The target is a DUF4240 domain-containing protein from Gammaproteobacteria.

Target sequence: MKDPWNPINEELREWAFDADALWPTQDFDLAVGELYLSEIILELASDDSCPKQRFFVRCAYLIVGDAVRTDYKTESKDDVEVFLEKAEKTGNTFLLKFVEHSKDLIQKPSKFDYDQWCDGGLANAQFKS

Starting antibody Fv, numbered sequentially along each chain: VH: QVQLVQSGAEVKKPGASVKVSCKASGYTFNDRYMNWVRQAPGQGLEWMGDINLYSGKTQYDKKFQGRVTMTRDTSISTAYMELSRLRSDDTAVYYCARLLFFKKKRKSPVVWGQGTTVTVSS VL: DIQMTQSPSFLSASVGDRVTITCRASQGIYSLLAWYQQKPEKAPKRLIYAASKLESGVPSRFSGSGSGTEFTLTISSLQPEDFATYYCQQETGDGHTFGQGTKLEIK

A model of the two together, with the target as the first chain:
């Protein structure tokens, strides 16, 4: 991976399937959690064979949480809603739950909690069942 | 603009503890971590550790593990660094710093506190 | 921890000189390296981040290069205000360790 702040899809896929690979930086979720990477995020988050599946579910929560807490300064509300439609169409159990949580947050932004949305709490809870 | 204002200078005896505060002000959209760095007289910069201001999780340099405690109070946007069992070679200027990553849409500048001089002498 | 080693520790040069300072990481750090300038009794000032990206307001005579384990800071034509101590710093999330510094003095 040449530049962890600007990863490309092939680098992310290679990293995602290396079960022993560490985060190249402490804020790697912030580097990846951007809508221009939404296609690879949803590909890997919906792949139950991916060793790093949880990380990409975390990035999905981060995108929505960051947008809502900033009143859509990071990503527009319309773009977030398109992202949720794409996530729902995967049919993946983790992403379907993510969509449910996200619709609830968008309707009631006062429910926002940083640890749950932006520091992996909701994603981690899904993988502990 | 983010500003970091630290507590005032301290004079301590060997064996005592010191707690330095660092108050953040201004809007900061994407700050997760507060770093603590010290510099002894005539010496280089020495990273001590960081704390995630939202979760409270800490990471310490091995040199300070067991003597340093980093905490925060989110209600007043203040981070704390406490160093125990002080020795004369802990005499230094102690800085808090926001050492932020750059994201294309959220360019956050690096910000340093003004520094806190801690003098340890018998 | 990741060790950062700078060379030289001291550098004597004249106004107008081109100088280079090198920094070596004990393991690969991608491009996650910053360069700082510190003047006496001042907090450090970041000049370069991500190995080669210039901070806003920093003169174009400063440049950075490198990736992996080897990095350089270059000042293409020294000015009187450039005499200071320079530090590299890694930012991989395994701490934020600094090099030991390079003091740049007037010849």

Every structure and binding outcome described here is a computational prediction, not a measurement.

## Mutant 1: heavy-chain S108V

Heavy-chain S108, in CDR-H3, has no lasting contact with the target. With valine there, predicted affinity is lower, and the starting design remains the parent. The mutant cannot be placed reliably on the target, and the contacts do not explain the loss.

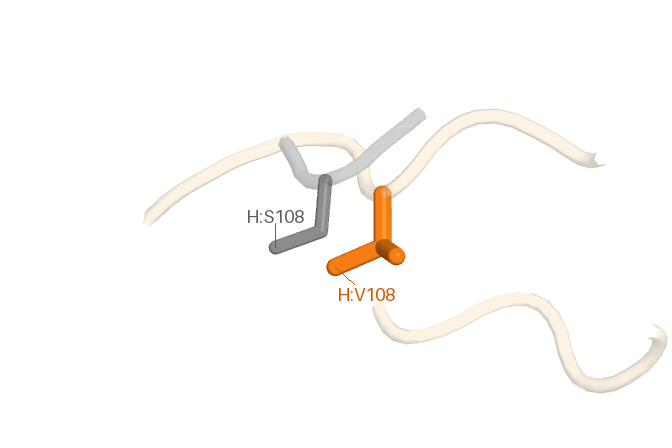
Heavy-chain S108V, with no target residue near enough to draw; close-ups show the old side chain in gray, the new one in orange and target residues in blue. The close-ups each come from a single predicted structure, whose polar contacts are dashed; the discussion ignores those that don't recur across predictions.

## Mutant 2: light-chain S31D/K53S

Light-chain S31 in CDR-L1 grazes target K2 and D3, while K53 in CDR-L2 just reaches target N6. The pair is predicted to be harmful and is dropped. No dependable binding mode emerges. The new aspartate may repel target D3, but neither change is tested alone.

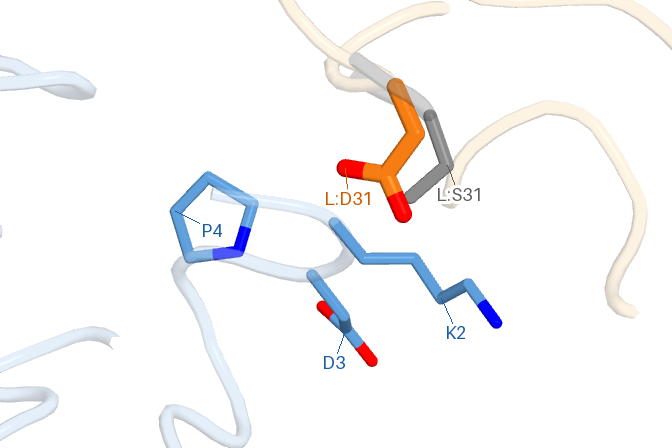
Light-chain S31D beside target K2, D3 and P4.

## Mutant 3: heavy-chain Y33Q

Heavy-chain Y33, in CDR-H1, rests against target Q26 and D27. Predicted affinity is lower with glutamine, so tyrosine stays. The modelled complex is uncertain, but a flexible polar side chain probably cannot replace the flat surface of the ring.

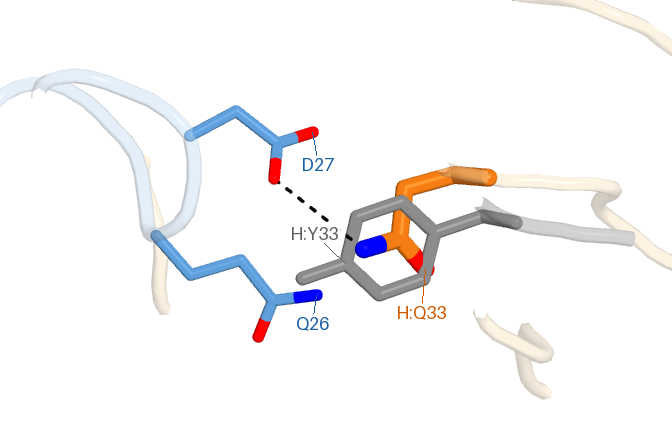
Heavy-chain Y33Q with target Q26 and D27.

## Mutant 4: light-chain L32Y/K53S

Light-chain L32, in CDR-L1, sits against target P4, W5 and P24, and light-chain K53 brushes target N6. Predicted affinity is higher, and this mutant becomes the parent.

Light-chain Y32 keeps both target prolines and trades W5 for M1 and L22. Light-chain S53 lightly meets target D3, and light-chain H96 now leans on target Q26. The larger ring plausibly covers the nonpolar patch better, although the gain cannot be assigned to either change.

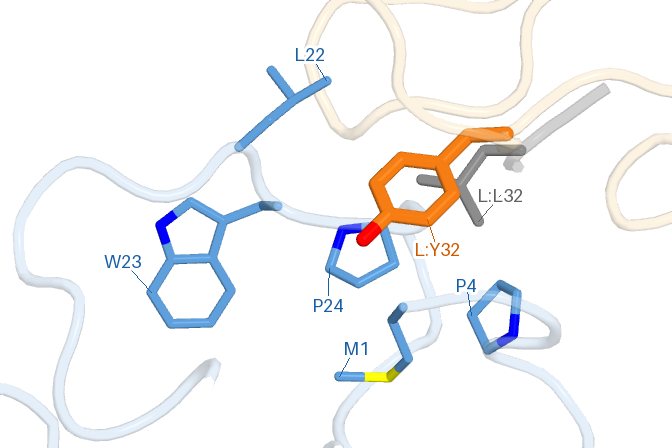
Light-chain L32Y among target M1, P4, L22, W23 and P24, with the old binder overlaid on the new pose.

## Mutant 5: heavy-chain R106S, light-chain S31W

In the new parent, heavy-chain R106 of CDR-H3 only skims target E34, and light-chain S31 skims target M1 and K2. Together the changes are predicted to be very harmful, and neither is kept. With no trustworthy pose, the cause could be lost charge near an acidic surface, added bulk at the target's N-terminus, or both.

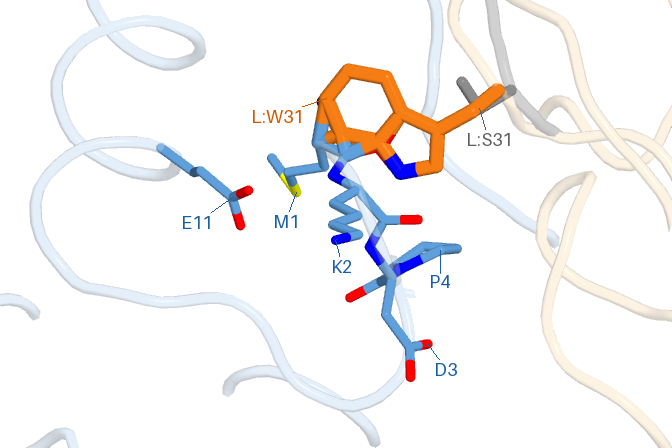
Light-chain S31W with target M1, K2, D3, P4 and E11.

## Mutant 6: heavy-chain R106Y

Here heavy-chain R106, with its faint contact to target E34, changes alone. Predicted affinity is essentially unchanged, and the parent stands.

The tyrosine finds no steady partner. Heavy-chain Y54 gains contact with target R69, while heavy-chain N52 loses its hydrogen bond to target D119 and light-chain H96 its packing against target Q26. The arginine's charge appears dispensable in this parent.

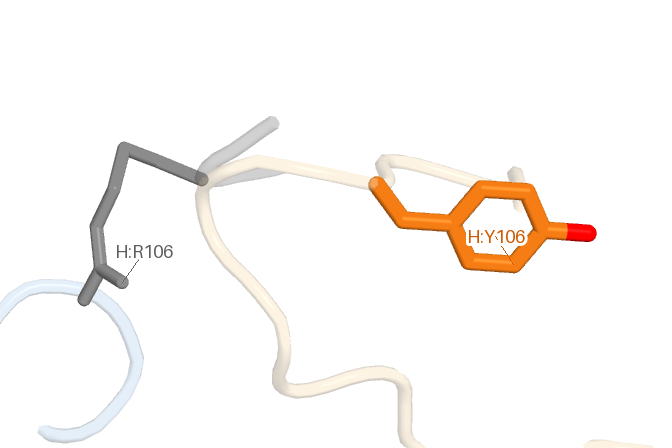
Heavy-chain R106Y, with the old binder overlaid on the new pose and no target residue close enough to draw.

## Mutant 7: light-chain Y32L/E91A

Light-chain Y32 covers target M1, P4, L22 and P24, and E91 in CDR-L3 lies at the edge of target W5, T25 and P24. The mutant has lower predicted affinity and is set aside. Its placement is unreliable. Returning to leucine may uncover part of the nonpolar patch, but removing the glutamate could also contribute.

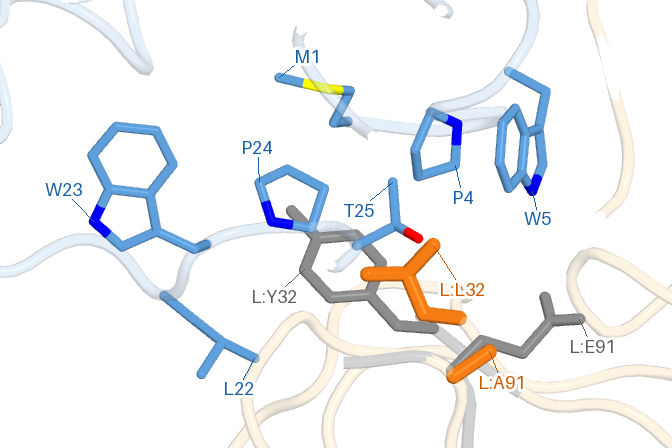
Light-chain Y32L/E91A with target M1, P4, W5 and L22 through T25.

## Mutant 8: light-chain Y30D

Light-chain Y30, in CDR-L1, lies against target L22. Aspartate is predicted to be helpful and is carried forward in the parent.

Light-chain D30 and Y32 now both hydrogen-bond to the backbone of target M1, and heavy-chain R106 settles against target T74. A short hydrogen-bond acceptor seems to suit the target's N-terminus well enough to outweigh the lost ring contact.

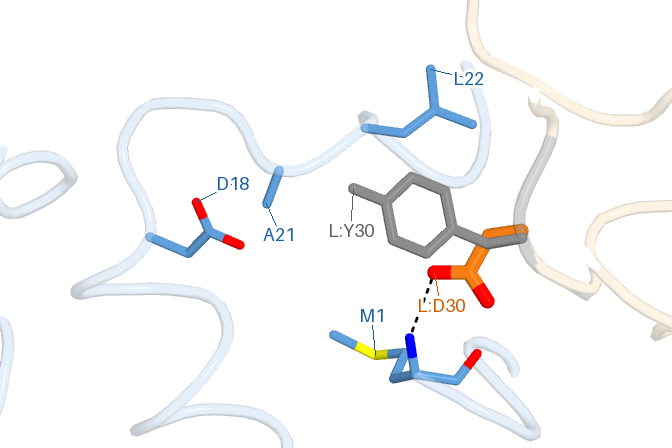
Light-chain Y30D near target M1, D18, A21 and L22.

## Mutant 9: light-chain S31W

Light-chain S31 still makes only glancing contact with target M1 and K2. Predicted affinity is much lower with tryptophan, and the parent keeps serine. No convincing complex forms in the prediction, perhaps because the indole crowds the target's N-terminus. This change may therefore account for mutant 5, though the parents differ.

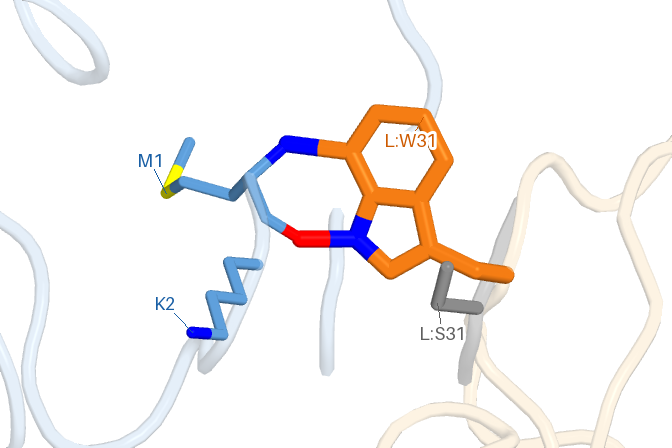
Light-chain S31W next to target M1 and K2.

## Mutant 10: light-chain Y32M/E91A

Light-chain Y32 hydrogen-bonds to the target's M1 backbone and contacts M1, P4, L22, W23 and P24. Light-chain E91 grazes target W5, P24 and T25. This pair is predicted to be very harmful and is discarded.

The new contacts cannot be read with confidence. Methionine, like leucine, lacks tyrosine's ring and hydroxyl, which could explain the losses here and in mutant 7, but E91A accompanies both.

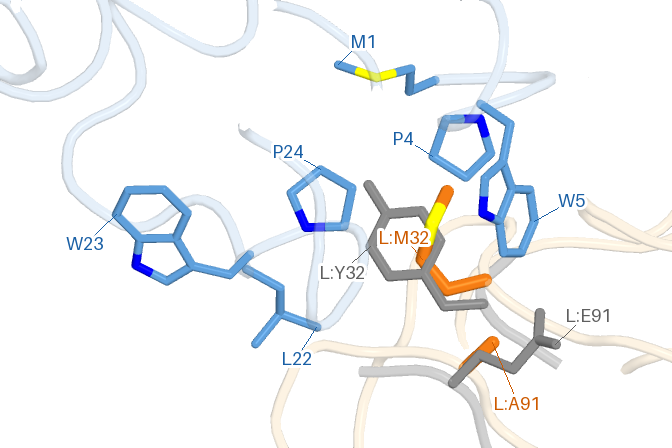
Light-chain Y32M/E91A with target M1, P4, W5, L22, W23 and P24.

## Mutant 11: light-chain T92N

In CDR-L3, light-chain T92 brushes target W23, P24 and T25. Asparagine lowers predicted affinity, so the parent is retained.

The new residue makes marginal contact with target L22, W23 and P24. Light-chain D30 and Y32 lose their hydrogen bonds to the target's M1 backbone, light-chain S31 gains one, and heavy-chain Y54 meets target R69. The cost may be indirect, through a shifted hold on the N-terminus.

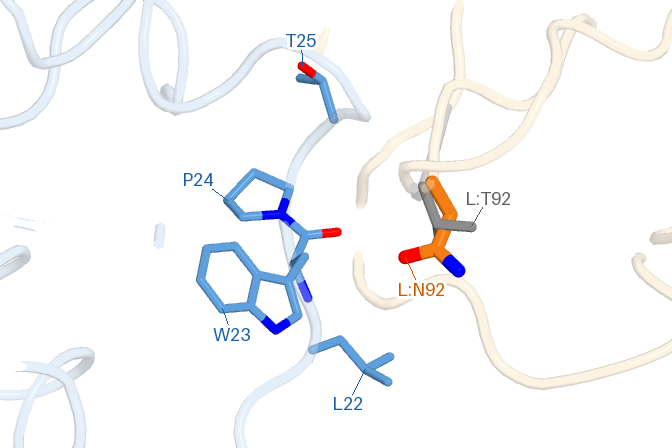
Light-chain T92N alongside target L22, W23, P24 and T25.

## Mutant 12: heavy-chain R32Y, light-chain Y32I

Heavy-chain R32, in CDR-H1, forms a salt bridge with target D29, rests on L30 and hydrogen-bonds to Y114 and the C118 backbone, despite the like charge of target R58 nearby. Light-chain Y32 holds target M1, P4 and L22 through P24. Predicted affinity is far lower, and both changes are dropped.

The mutant has no reliable pose. Each change removes a well-connected side chain, so either could be responsible.

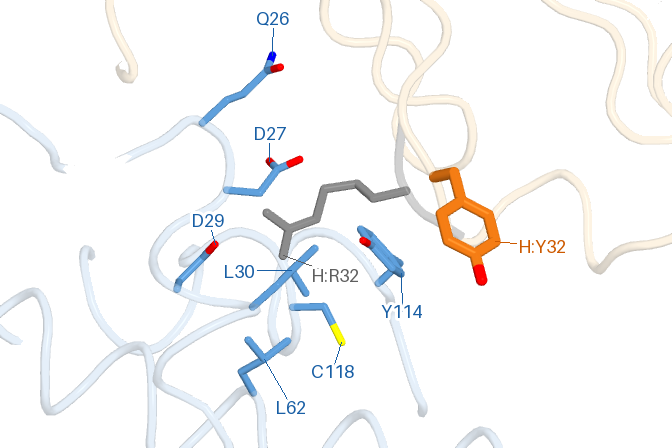
Heavy-chain R32Y among target Q26, D27, D29, L30, L62, Y114 and C118.

## Mutant 13: heavy-chain L100I

Heavy-chain L100, in CDR-H3, only just reaches target W5, T25 and D27. With isoleucine, predicted affinity is higher, making this the new parent.

Heavy-chain I100 fits against target W5, T25 and Q26. Light-chain S53 gains a hydrogen bond to target D3 and light-chain H96 presses on target T25, while heavy-chain N52 loses its bond to target D119. The side chains are the same size, so branching nearer the backbone likely gives the closer fit.

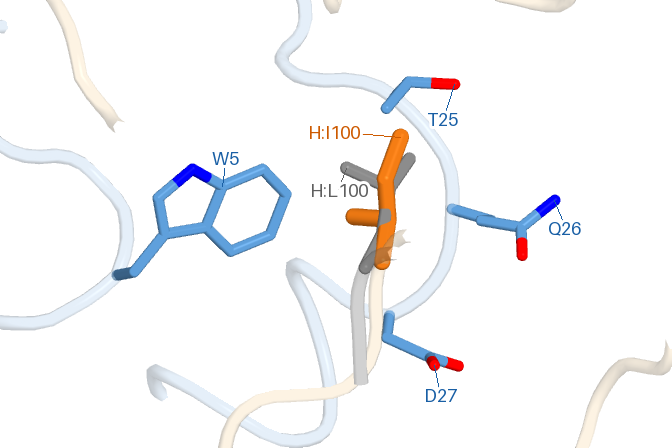
Heavy-chain L100I with target W5, T25, Q26 and D27.

## Mutant 14: heavy-chain F29M/S55D

Heavy-chain F29, in CDR-H1, hydrogen-bonds through its backbone to target R69, and S55 in CDR-H2 skims target D115 and D119. The combination is predicted to be very harmful, leaving the parent as it is.

Heavy-chain M29 only grazes target R69 and Y114, heavy-chain D55 has no stable contact, and light-chain S31 loses its packing with target K2. The target's aspartates may repel the new one, or the phenylalanine may support the loop's shape; this mutant cannot separate the two.

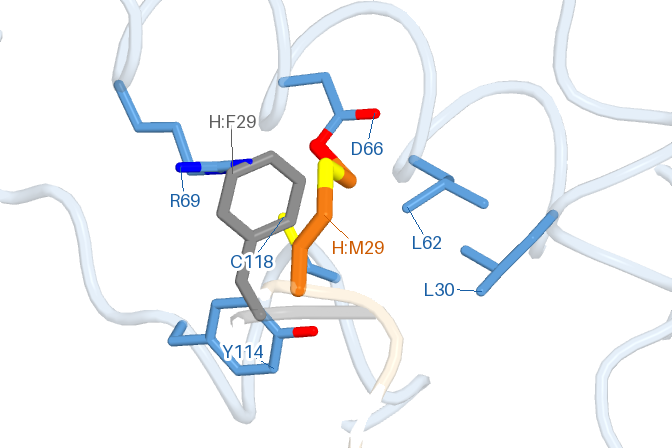
Heavy-chain F29M near target L30, L62, D66, R69, Y114 and C118, with the old binder overlaid on the new pose.

## Mutant 15: heavy-chain S108V

Heavy-chain S108 has no steady target contact in this parent either. The change is predicted to be harmless but brings no clear gain, and it is not kept. Valine also stays off the target, while heavy-chain R32 adds packing against target D27. The contacts do not explain the contrast with mutant 1, though the improved interface may be more tolerant.

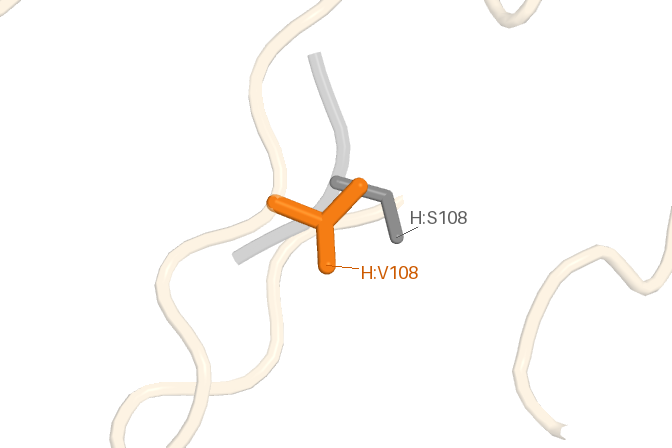
Heavy-chain S108V, with no target residue close enough to show.

## The best design and what the predictions favor

The best design is mutant 13, which carries heavy-chain L100I and light-chain Y30D/L32Y/K53S. Its predicted affinity is much higher than the starting design's, and its interface is modelled with moderate confidence.

Final sequence: VH: QVQLVQSGAEVKKPGASVKVSCKASGYTFNDRYMNWVRQAPGQGLEWMGDINLYSGKTQYDKKFQGRVTMTRDTSISTAYMELSRLRSDDTAVYYCARLIFFKKKRKSPVVWGQGTTVTVSS VL: DIQMTQSPSFLSASVGDRVTITCRASQGIDSYLAWYQQKPEKAPKRLIYAASSLESGVPSRFSGSGSGTEFTLTISSLQPEDFATYYCQQETGDGHTFGQGTKLEIK

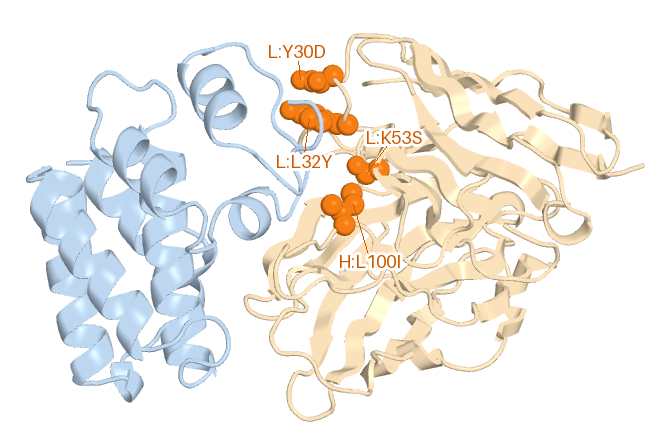
The whole final complex, with the target in pale blue, the binder in pale orange and side chains that differ from the start as orange spheres.

At the target's N-terminus and the patch formed by P4 and L22 through P24, the predictions favor a short acceptor at light-chain 30, a small neutral residue at 31 and tyrosine at 32. Serine at light-chain 53 hydrogen-bonds to target D3. The evidence for positions 32 and 53 comes only from paired changes.

Around target W5 and T25 through D27, they favor a beta-branched nonpolar residue at heavy-chain 100 and an aromatic ring at heavy-chain 33. Heavy-chain F101 and F102 cover target L30 and W5, and light-chain H96 contacts target T25 and Q26, though these positions are untested.

The target's acidic residues pair with basic ones on the heavy chain: R32 with target D27 and D29, and the untested K103 and K105 with target D66 and E75. Heavy-chain 106 appears less demanding.

The predictions disfavor tryptophan at light-chain 31, asparagine at light-chain 92 and glutamine at heavy-chain 33. Less certainly, because these changes come paired, they argue against replacing heavy-chain F29 or R32 or light-chain Y32 or E91, and against adding negative charge beside target D3, D115 or D119.